# Changing a minibinder against HypA

The target is the hydrogenase maturation factor HypA from Pseudomonadota.

Target sequence: MHELSVARALLRQVERVARTHGVDAASGVVRRVNLRIGALSGIEPDLLARAFPEVARGSLAQGAVLSIEVVPVRVRCDDCGAESAVAANHLVCPVCASAHTHLVAGDELLLVSLDLEKANDV

Starting minibinder: MKRIELNYPPFILRVMKENGEYYWYYEEPIFENEEDYENPEYELIEESPRFKTFEEAKKAMLEFLERLQ

This is the structural model for those sequences.
């Protein structure tokens, strides 16, 4: 559902970046897609991992290894100064119970790097 | 065969929490020369309205991603 739409958006951006570097289906392949998913996104890694091969079928990313890292949500408390891991739906300082917190990690919703292979020029 | 490793985000999508409100922004890399291929600058493509809840901001973000296709 949402993961299918995320997978399509991911593939489109993978293809765009690969093309910028001279790689398309005629000239190479994507070997690995490395994702960092901030936990705040609510994107389910297992569902995305199942959706991506389906949308990538027949593309230069077909058969690519998908590596997903979930980045936990961390906040810094404005009242007590503690930096803490928190649940994505409960951005409250676990030290002092203050809701006056700032996000310091887990706020990047989809972050990727790529490994490509390009055919040699002749 | 050449192996090419790209170590920059192909886009940046980030949620902000500010003054008890939530919004997100989406940025894409700019490539003007070969040096940018290692550490590109990014340009803002979309910034959401401010929402009172995370769930509202998330819903708007997912709808944006569907349009991005």
């Amino acid at each position: 559902m949402h993961e299918l739409s995320v997978a399509r958006a991911l593939l489109r951006q993978v293809e765009r970046v690969a093309r910028t570097h001279g790689v398309d289906a005629a000239s190479g392949v994507v070997r690995r897609v490395n994702l960092r998913i901030g936990a705040l996104s609510g994107i389910e890694p297992d569902l995305l991992a199942r959706a991506f091969p389906e949308v990538a079928r027949g593309s230069l990313a077909q058969g690519a290894v998908l590596s997903i890292e979930v980045v936990p949500v961390r906040v810094r408390c404005d009242d007590c100064g503690a930096e803490s891991a928190v649940a994505a739906n409960h951005l409250v300082c676990p030290v002092c119970a203050s809701a006056h917190t700032h996000l310091v990690a887990g706020d990047e919703l989809l972050l990727v790097s790529l490994d490509l292979e390009k055919a040699n020029d002749v | 065969m050449k192996r090419i490793e790209l170590n920059y985000p192909p886009f940046i999508l980030r949620v902000m929490k500010e003054n008890g409100e939530y919004y997100w922004y989406y940025e894409e890399p700019i490539f003007e020369n070969e040096e940018d291929y290692e550490n590109p600058e990014y340009e803002l493509i979309e910034e959401s309205p401010r929402f009172k809840t995370f769930e509202e901001a998330k819903k708007a973000m997912l709808e944006f991603l569907e349009r991005l296709q």

All structures here are modeled, so every effect on binding is a prediction, not a measurement.

## The target's first helix and neighboring strand

What does Tyr37Glu do to a binder loop whose tyrosine rests against target Thr20 and His21? The change is predicted to be neutral and is not kept. Glutamate hydrogen-bonds to both residues and still touches Thr20, so polar contacts may make up for the missing ring.

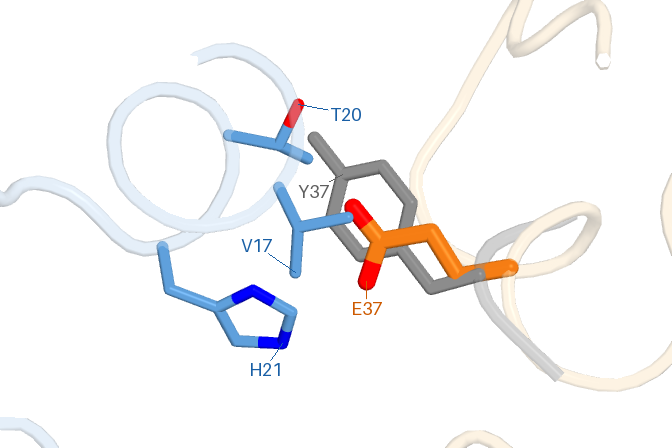
Tyr37Glu near target Val17, Thr20 and His21, with the old side chain gray, the new one orange and target residues blue. These views use one predicted model apiece and draw its polar contacts as dashes; the text goes by what most predictions agree on, which may be fewer bonds.

How does Phe11Gly fare, given that this loop phenylalanine lies against target Gln13 and Leu110? The mutant ranks worse, with no reliable bound arrangement. Glycine removes the nonpolar surface and probably loosens the loop too.

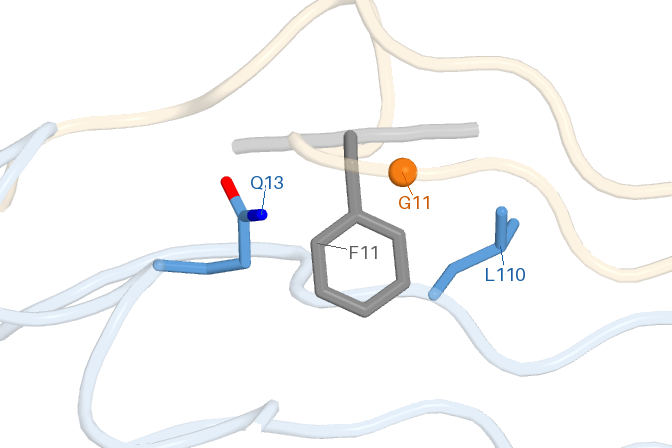
Phe11Gly beside target Gln13 and Leu110.

What about Leu6Phe+Tyr37Glu? Binder Leu6 contacts target His21, Leu114 and Leu116 and shares backbone hydrogen bonding with Leu114, while Tyr37 meets Thr20 and His21. The predicted effect is negative, and the binder's placement is uncertain. Since Tyr37Glu alone is tolerated, the likelier cause is a ring that fits poorly at position 6.

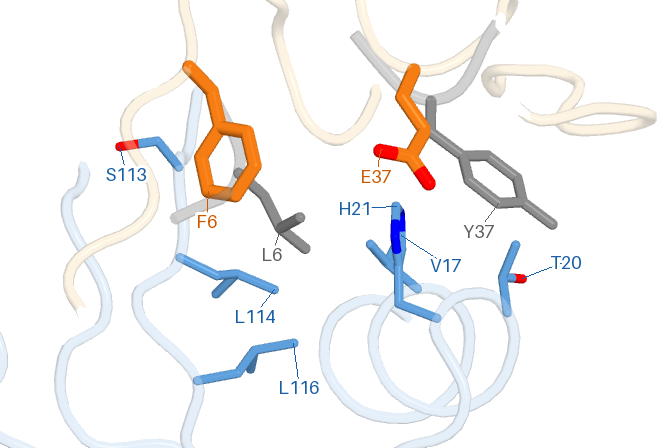
Leu6Phe+Tyr37Glu among target Val17, Thr20, His21, Leu114 and Leu116.

What happens with Leu62Arg, where a leucine in the binder's helix touches target His2? It is predicted to be tolerated, without displacing the parent sequence. Arginine only grazes His2; elsewhere, binder Asn7 reaches target Val112 and binder Arg14 loses its salt bridge to Asp107. The leucine may contribute little to begin with.

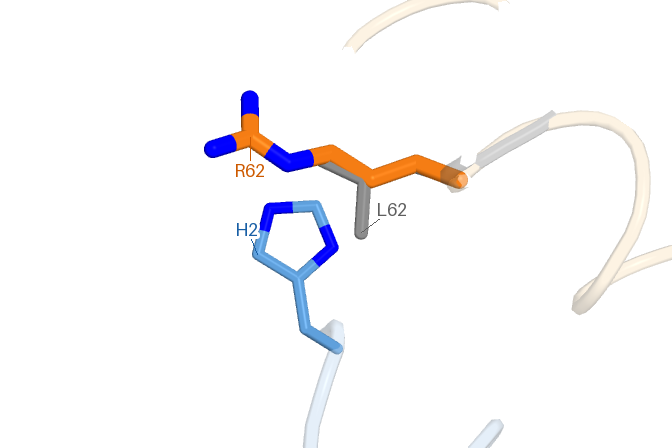
Leu62Arg next to target His2.

How does Pro10Glu affect a binder loop that sits against target Gln13, Val17 and Val112, with a backbone hydrogen bond to Arg16? It is predicted to destabilize the complex severely, and no dependable pose emerges. A carboxylate is probably costly to bury on this largely nonpolar patch.

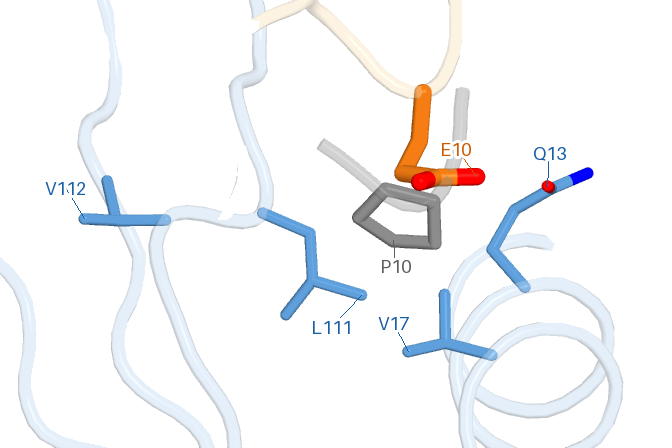
Pro10Glu with target Gln13, Val17, Leu111 and Val112.

And Ile4Met, in the binder's first strand, where isoleucine pairs its backbone with target Leu116 and touches Lys118? This mutant ranks much worse and cannot be placed with confidence. Isoleucine's branched side chain favors strand geometry, which flexible methionine may support less well.

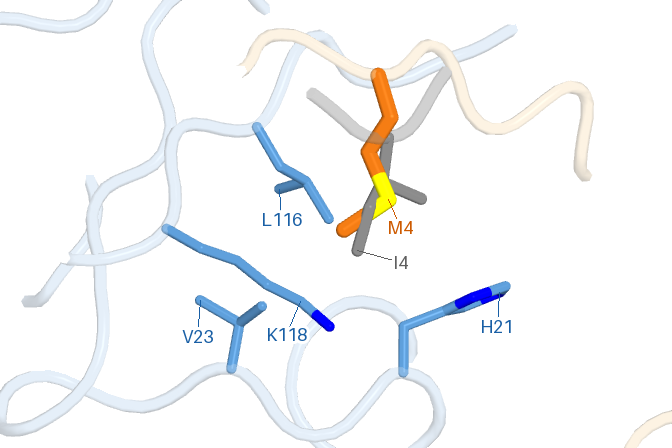
Ile4Met near target His21, Val23, Leu116 and Lys118.

## The target's N-terminus and the paired strands

What follows from Leu62Phe, at the binder helix position facing target His2? It is predicted to be strongly advantageous and becomes the parent sequence. Phenylalanine keeps the His2 contact, plausibly offering the imidazole a broader, flatter surface. Binder Arg3, Asn7 and Phe31 gain contacts with target Asp115, Val112 and Arg16, respectively, while binder Tyr37 stops leaning on His21. The binder's first strand also pairs two residues earlier along the target, so the benefit may not be purely local.

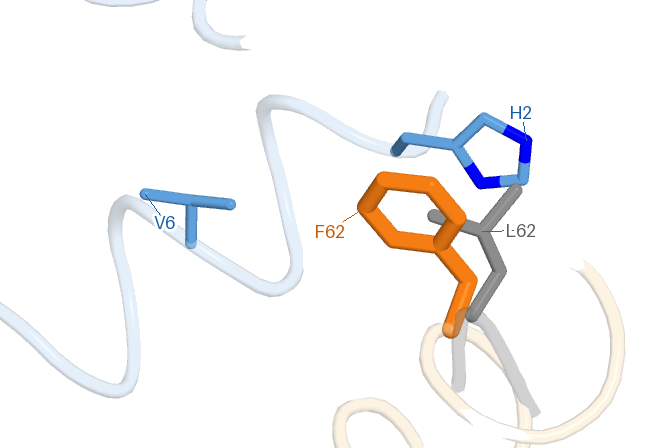
Leu62Phe beside target His2 and Val6.

Where does Glu5Arg+Phe11Leu lead? In this parent, binder Glu5 only brushes target Val112 and Ser113, and Phe11 lies on Ala9 and Leu109. The pair is predicted to be highly deleterious, leaving the bound geometry unresolved. Either the charge reversal or the smaller loop side chain could be responsible.

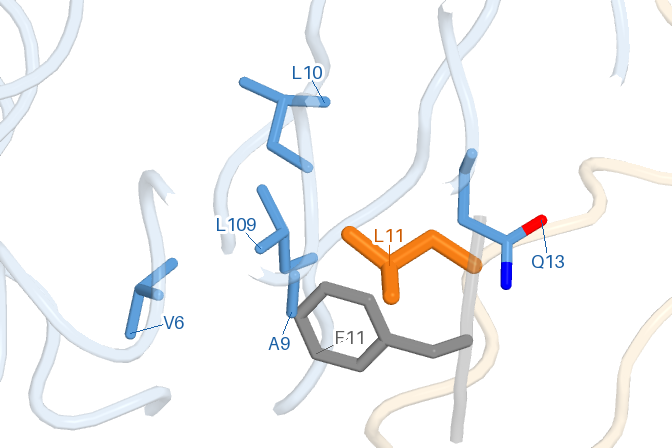
Phe11Leu with target Val6, Ala9, Leu10, Gln13 and Leu109.

What is the effect of Lys2Ile+Phe62Lys, when binder Lys2 pairs its backbone with target Leu116 and Phe62 contacts His2? The mutant ranks far worse. Isoleucine retains the pairing and adds contact with target Lys118, and the new lysine still reaches His2, but binder Arg3 and Phe31 stop resting on Asp115 and Thr20. Losing the ring is a plausible cause, though the changes are not separated here.

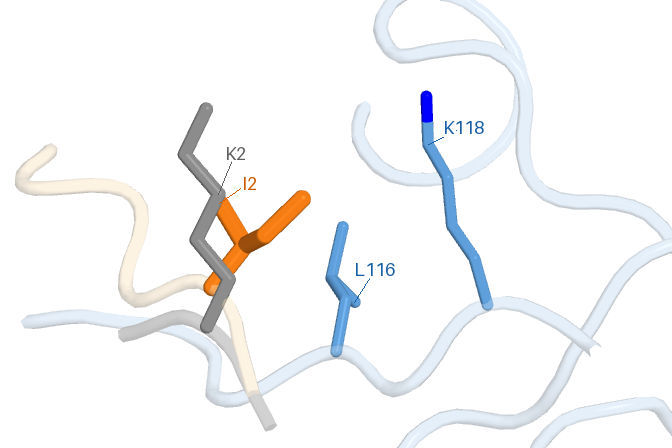
Lys2Ile near target Leu116 and Lys118.

What does Phe62Val do at the contact with target His2? It is predicted to be damaging. Valine still touches His2, while binder Phe31 loses target Thr20. Being nonpolar seems insufficient: valine is small and less suited to a helix, and the comparisons here point toward an aromatic ring.

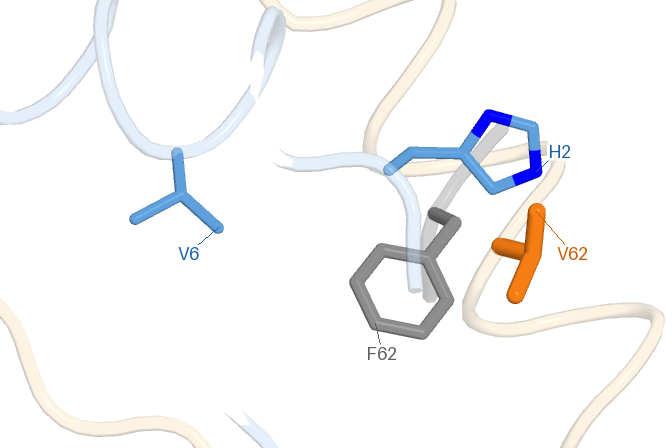
Phe62Val beside target His2 and Val6.

How does Leu6Lys+Pro29Gln compare? Binder Leu6 now nestles among target Val17, Leu111, Ser113 and Leu114, pairing its backbone with Val112. Binder Pro29 touches Gln13, and its backbone hydrogen-bonds to Arg16. The predicted effect is strongly negative, with no trustworthy pose. Burying lysine among nonpolar residues is probably unfavorable, but losing proline's rigidity may also matter.

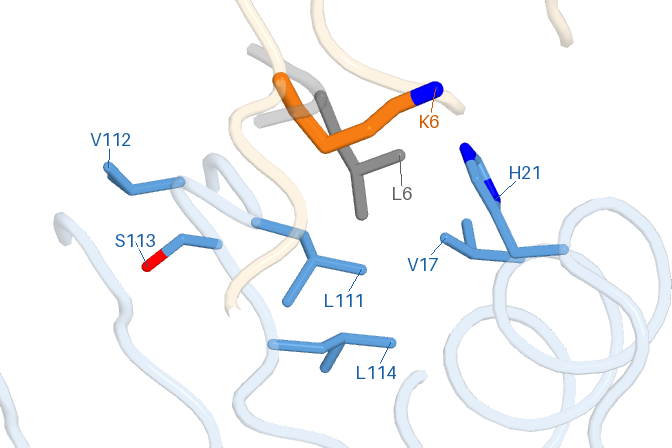
Leu6Lys among target Val17, His21, Leu111, Val112, Ser113 and Leu114.

What comes of Lys2Ile+Pro10Leu? Binder Lys2 pairs with the backbone of target Leu116, while Pro10 contacts target Leu10, Gln13, Leu109, Leu110 and Leu111. The combination is predicted to be beneficial and becomes the parent sequence.

Ile2 preserves the pairing. The binder's new Leu10 touches target Leu10, Gln13 and Leu109 and gains backbone hydrogen bonding with Leu109. Binder Ile4 reaches Val17, and Tyr8 engages Gln13 and Leu111, although some contacts of binder Arg3, Glu28 and Phe31 disappear. Unlike proline, leucine has a backbone NH to donate, and unlike glutamate, it suits nonpolar surroundings. Isoleucine may also favor the strand, so neither change can take sole credit.

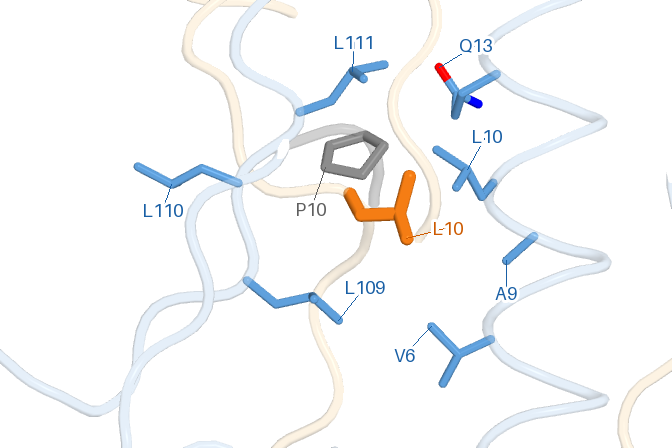
Pro10Leu near target Val6, Ala9, Leu10, Gln13, Leu109, Leu110 and Leu111.

## The binder's third strand and the strand pairing

What about Phe11Leu+Val15Asn, given that binder Phe11 covers target Val6, Ala9 and Leu109, and Val15 has no consistent target contact? The mutant is predicted to destabilize the complex greatly. Leu11 barely reaches Leu109, and Asn15 skims Leu103. The binder shifts, and its Asn7 loses backbone pairing with target Leu111 and Val112. Reduced packing, a weakened strand or both could explain this.

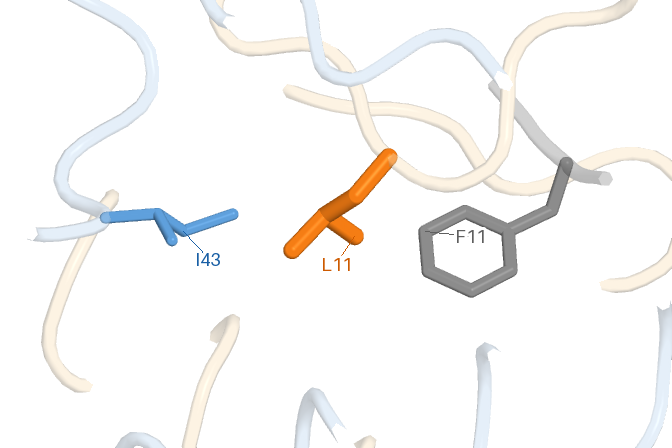
Phe11Leu with target Ile43.

How does Val15Asn fare alone, replacing a third-strand valine with no lasting hold on the target? It ranks far worse. Asparagine just brushes target Asp107, and the pairing slips: binder Ile2 moves from Leu116 to Lys118, and Ile4 takes Leu116. Direct contacts do not explain the loss; valine may support the binder's own sheet better than asparagine does. This change could therefore account for the preceding result without Phe11Leu.

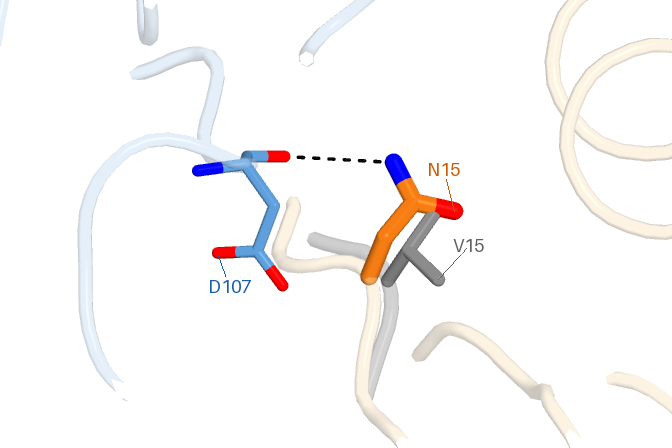
Val15Asn beside target Asp107.

What happens with Glu5Arg+Val15Asn, where binder Glu5 lightly touches target Val112 and Ser113 and Val15 makes no regular contact? The predicted effect is sharply negative. Arg5 forms a salt bridge with target Asp115 and Asn15 pairs its backbone with Asp107, but the binder moves and its Asn7 loses pairing with Leu111. The new polar bonds apparently cannot offset the cost of Val15Asn.

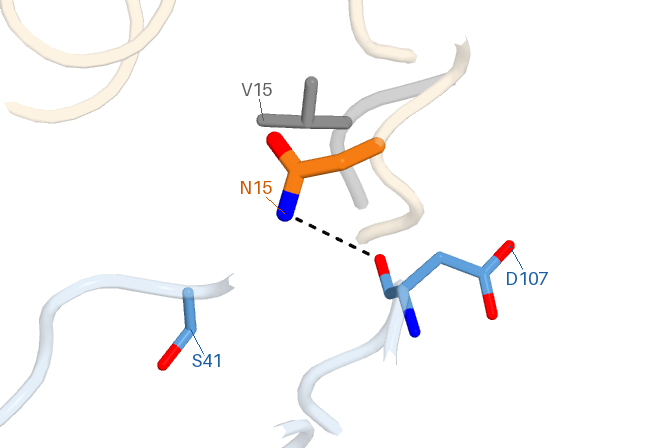
Val15Asn near target Ser41 and Asp107.

And Leu6Pro+Lys17Tyr? Binder Leu6 lies among target Val17, Leu111, Ser113 and Leu114 and pairs with Val112, whereas Lys17 has no stable target contact. The pair is predicted to be very damaging. Tyr17 finds target Leu91, but Pro6 scarcely touches Val112 and Ser113, and in the shifted pose binder Asn7 loses its pairing with Leu111 and Val112. Proline's missing NH probably interrupts the shared sheet, although the tyrosine's role is not isolated.

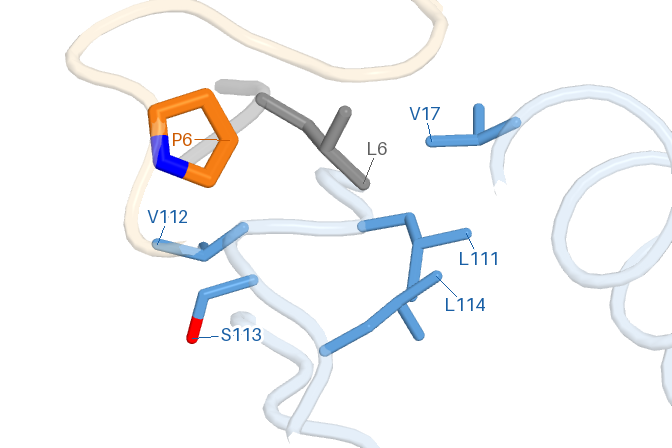
Leu6Pro with target Val17, Leu111, Val112, Ser113 and Leu114.

## The whole interface

The best design carries Lys2Ile+Pro10Leu+Leu62Phe. It ranks far better than the start, and its interface is predicted with confidence.

Final minibinder: MIRIELNYPLFILRVMKENGEYYWYYEEPIFENEEDYENPEYELIEESPRFKTFEEAKKAMFEFLERLQ

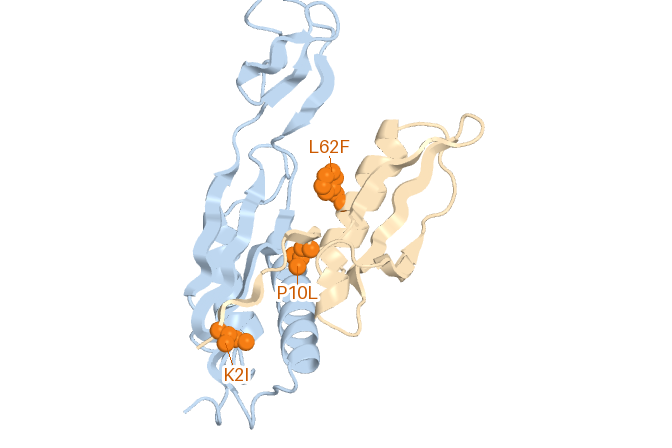
The final complex, with the target pale blue, the binder pale orange and side chains that differ from the start shown as orange spheres.

The predictions favor a binder that pairs its backbone with the target from Leu109 to Leu116, through binder positions 2, 4, 6, 7, 8 and 10, while covering the adjacent helix with nonpolar side chains. Branched Ile4 and aliphatic Leu6 suit the patch around target Val17 and Leu114. Binder Leu10, favored together with Ile2, offers both packing and backbone bonding at Leu109, and Phe11 covers target Val6 and Ala9. Position 62 does best with an aromatic ring against target His2.

Polar contacts border this core, including modeled salt bridges from binder Arg3 to target Asp115 and from binder Glu28 to target Arg12. On the starting design, position 37 accepts tyrosine or glutamate.

The predictions argue against methionine at binder position 4, glutamate at 10, glycine at 11 and valine at 62, and, on the evidence of combined changes only, against phenylalanine, lysine or proline at 6. They also favor valine over asparagine at 15, even though that valine has no sustained contact with HypA.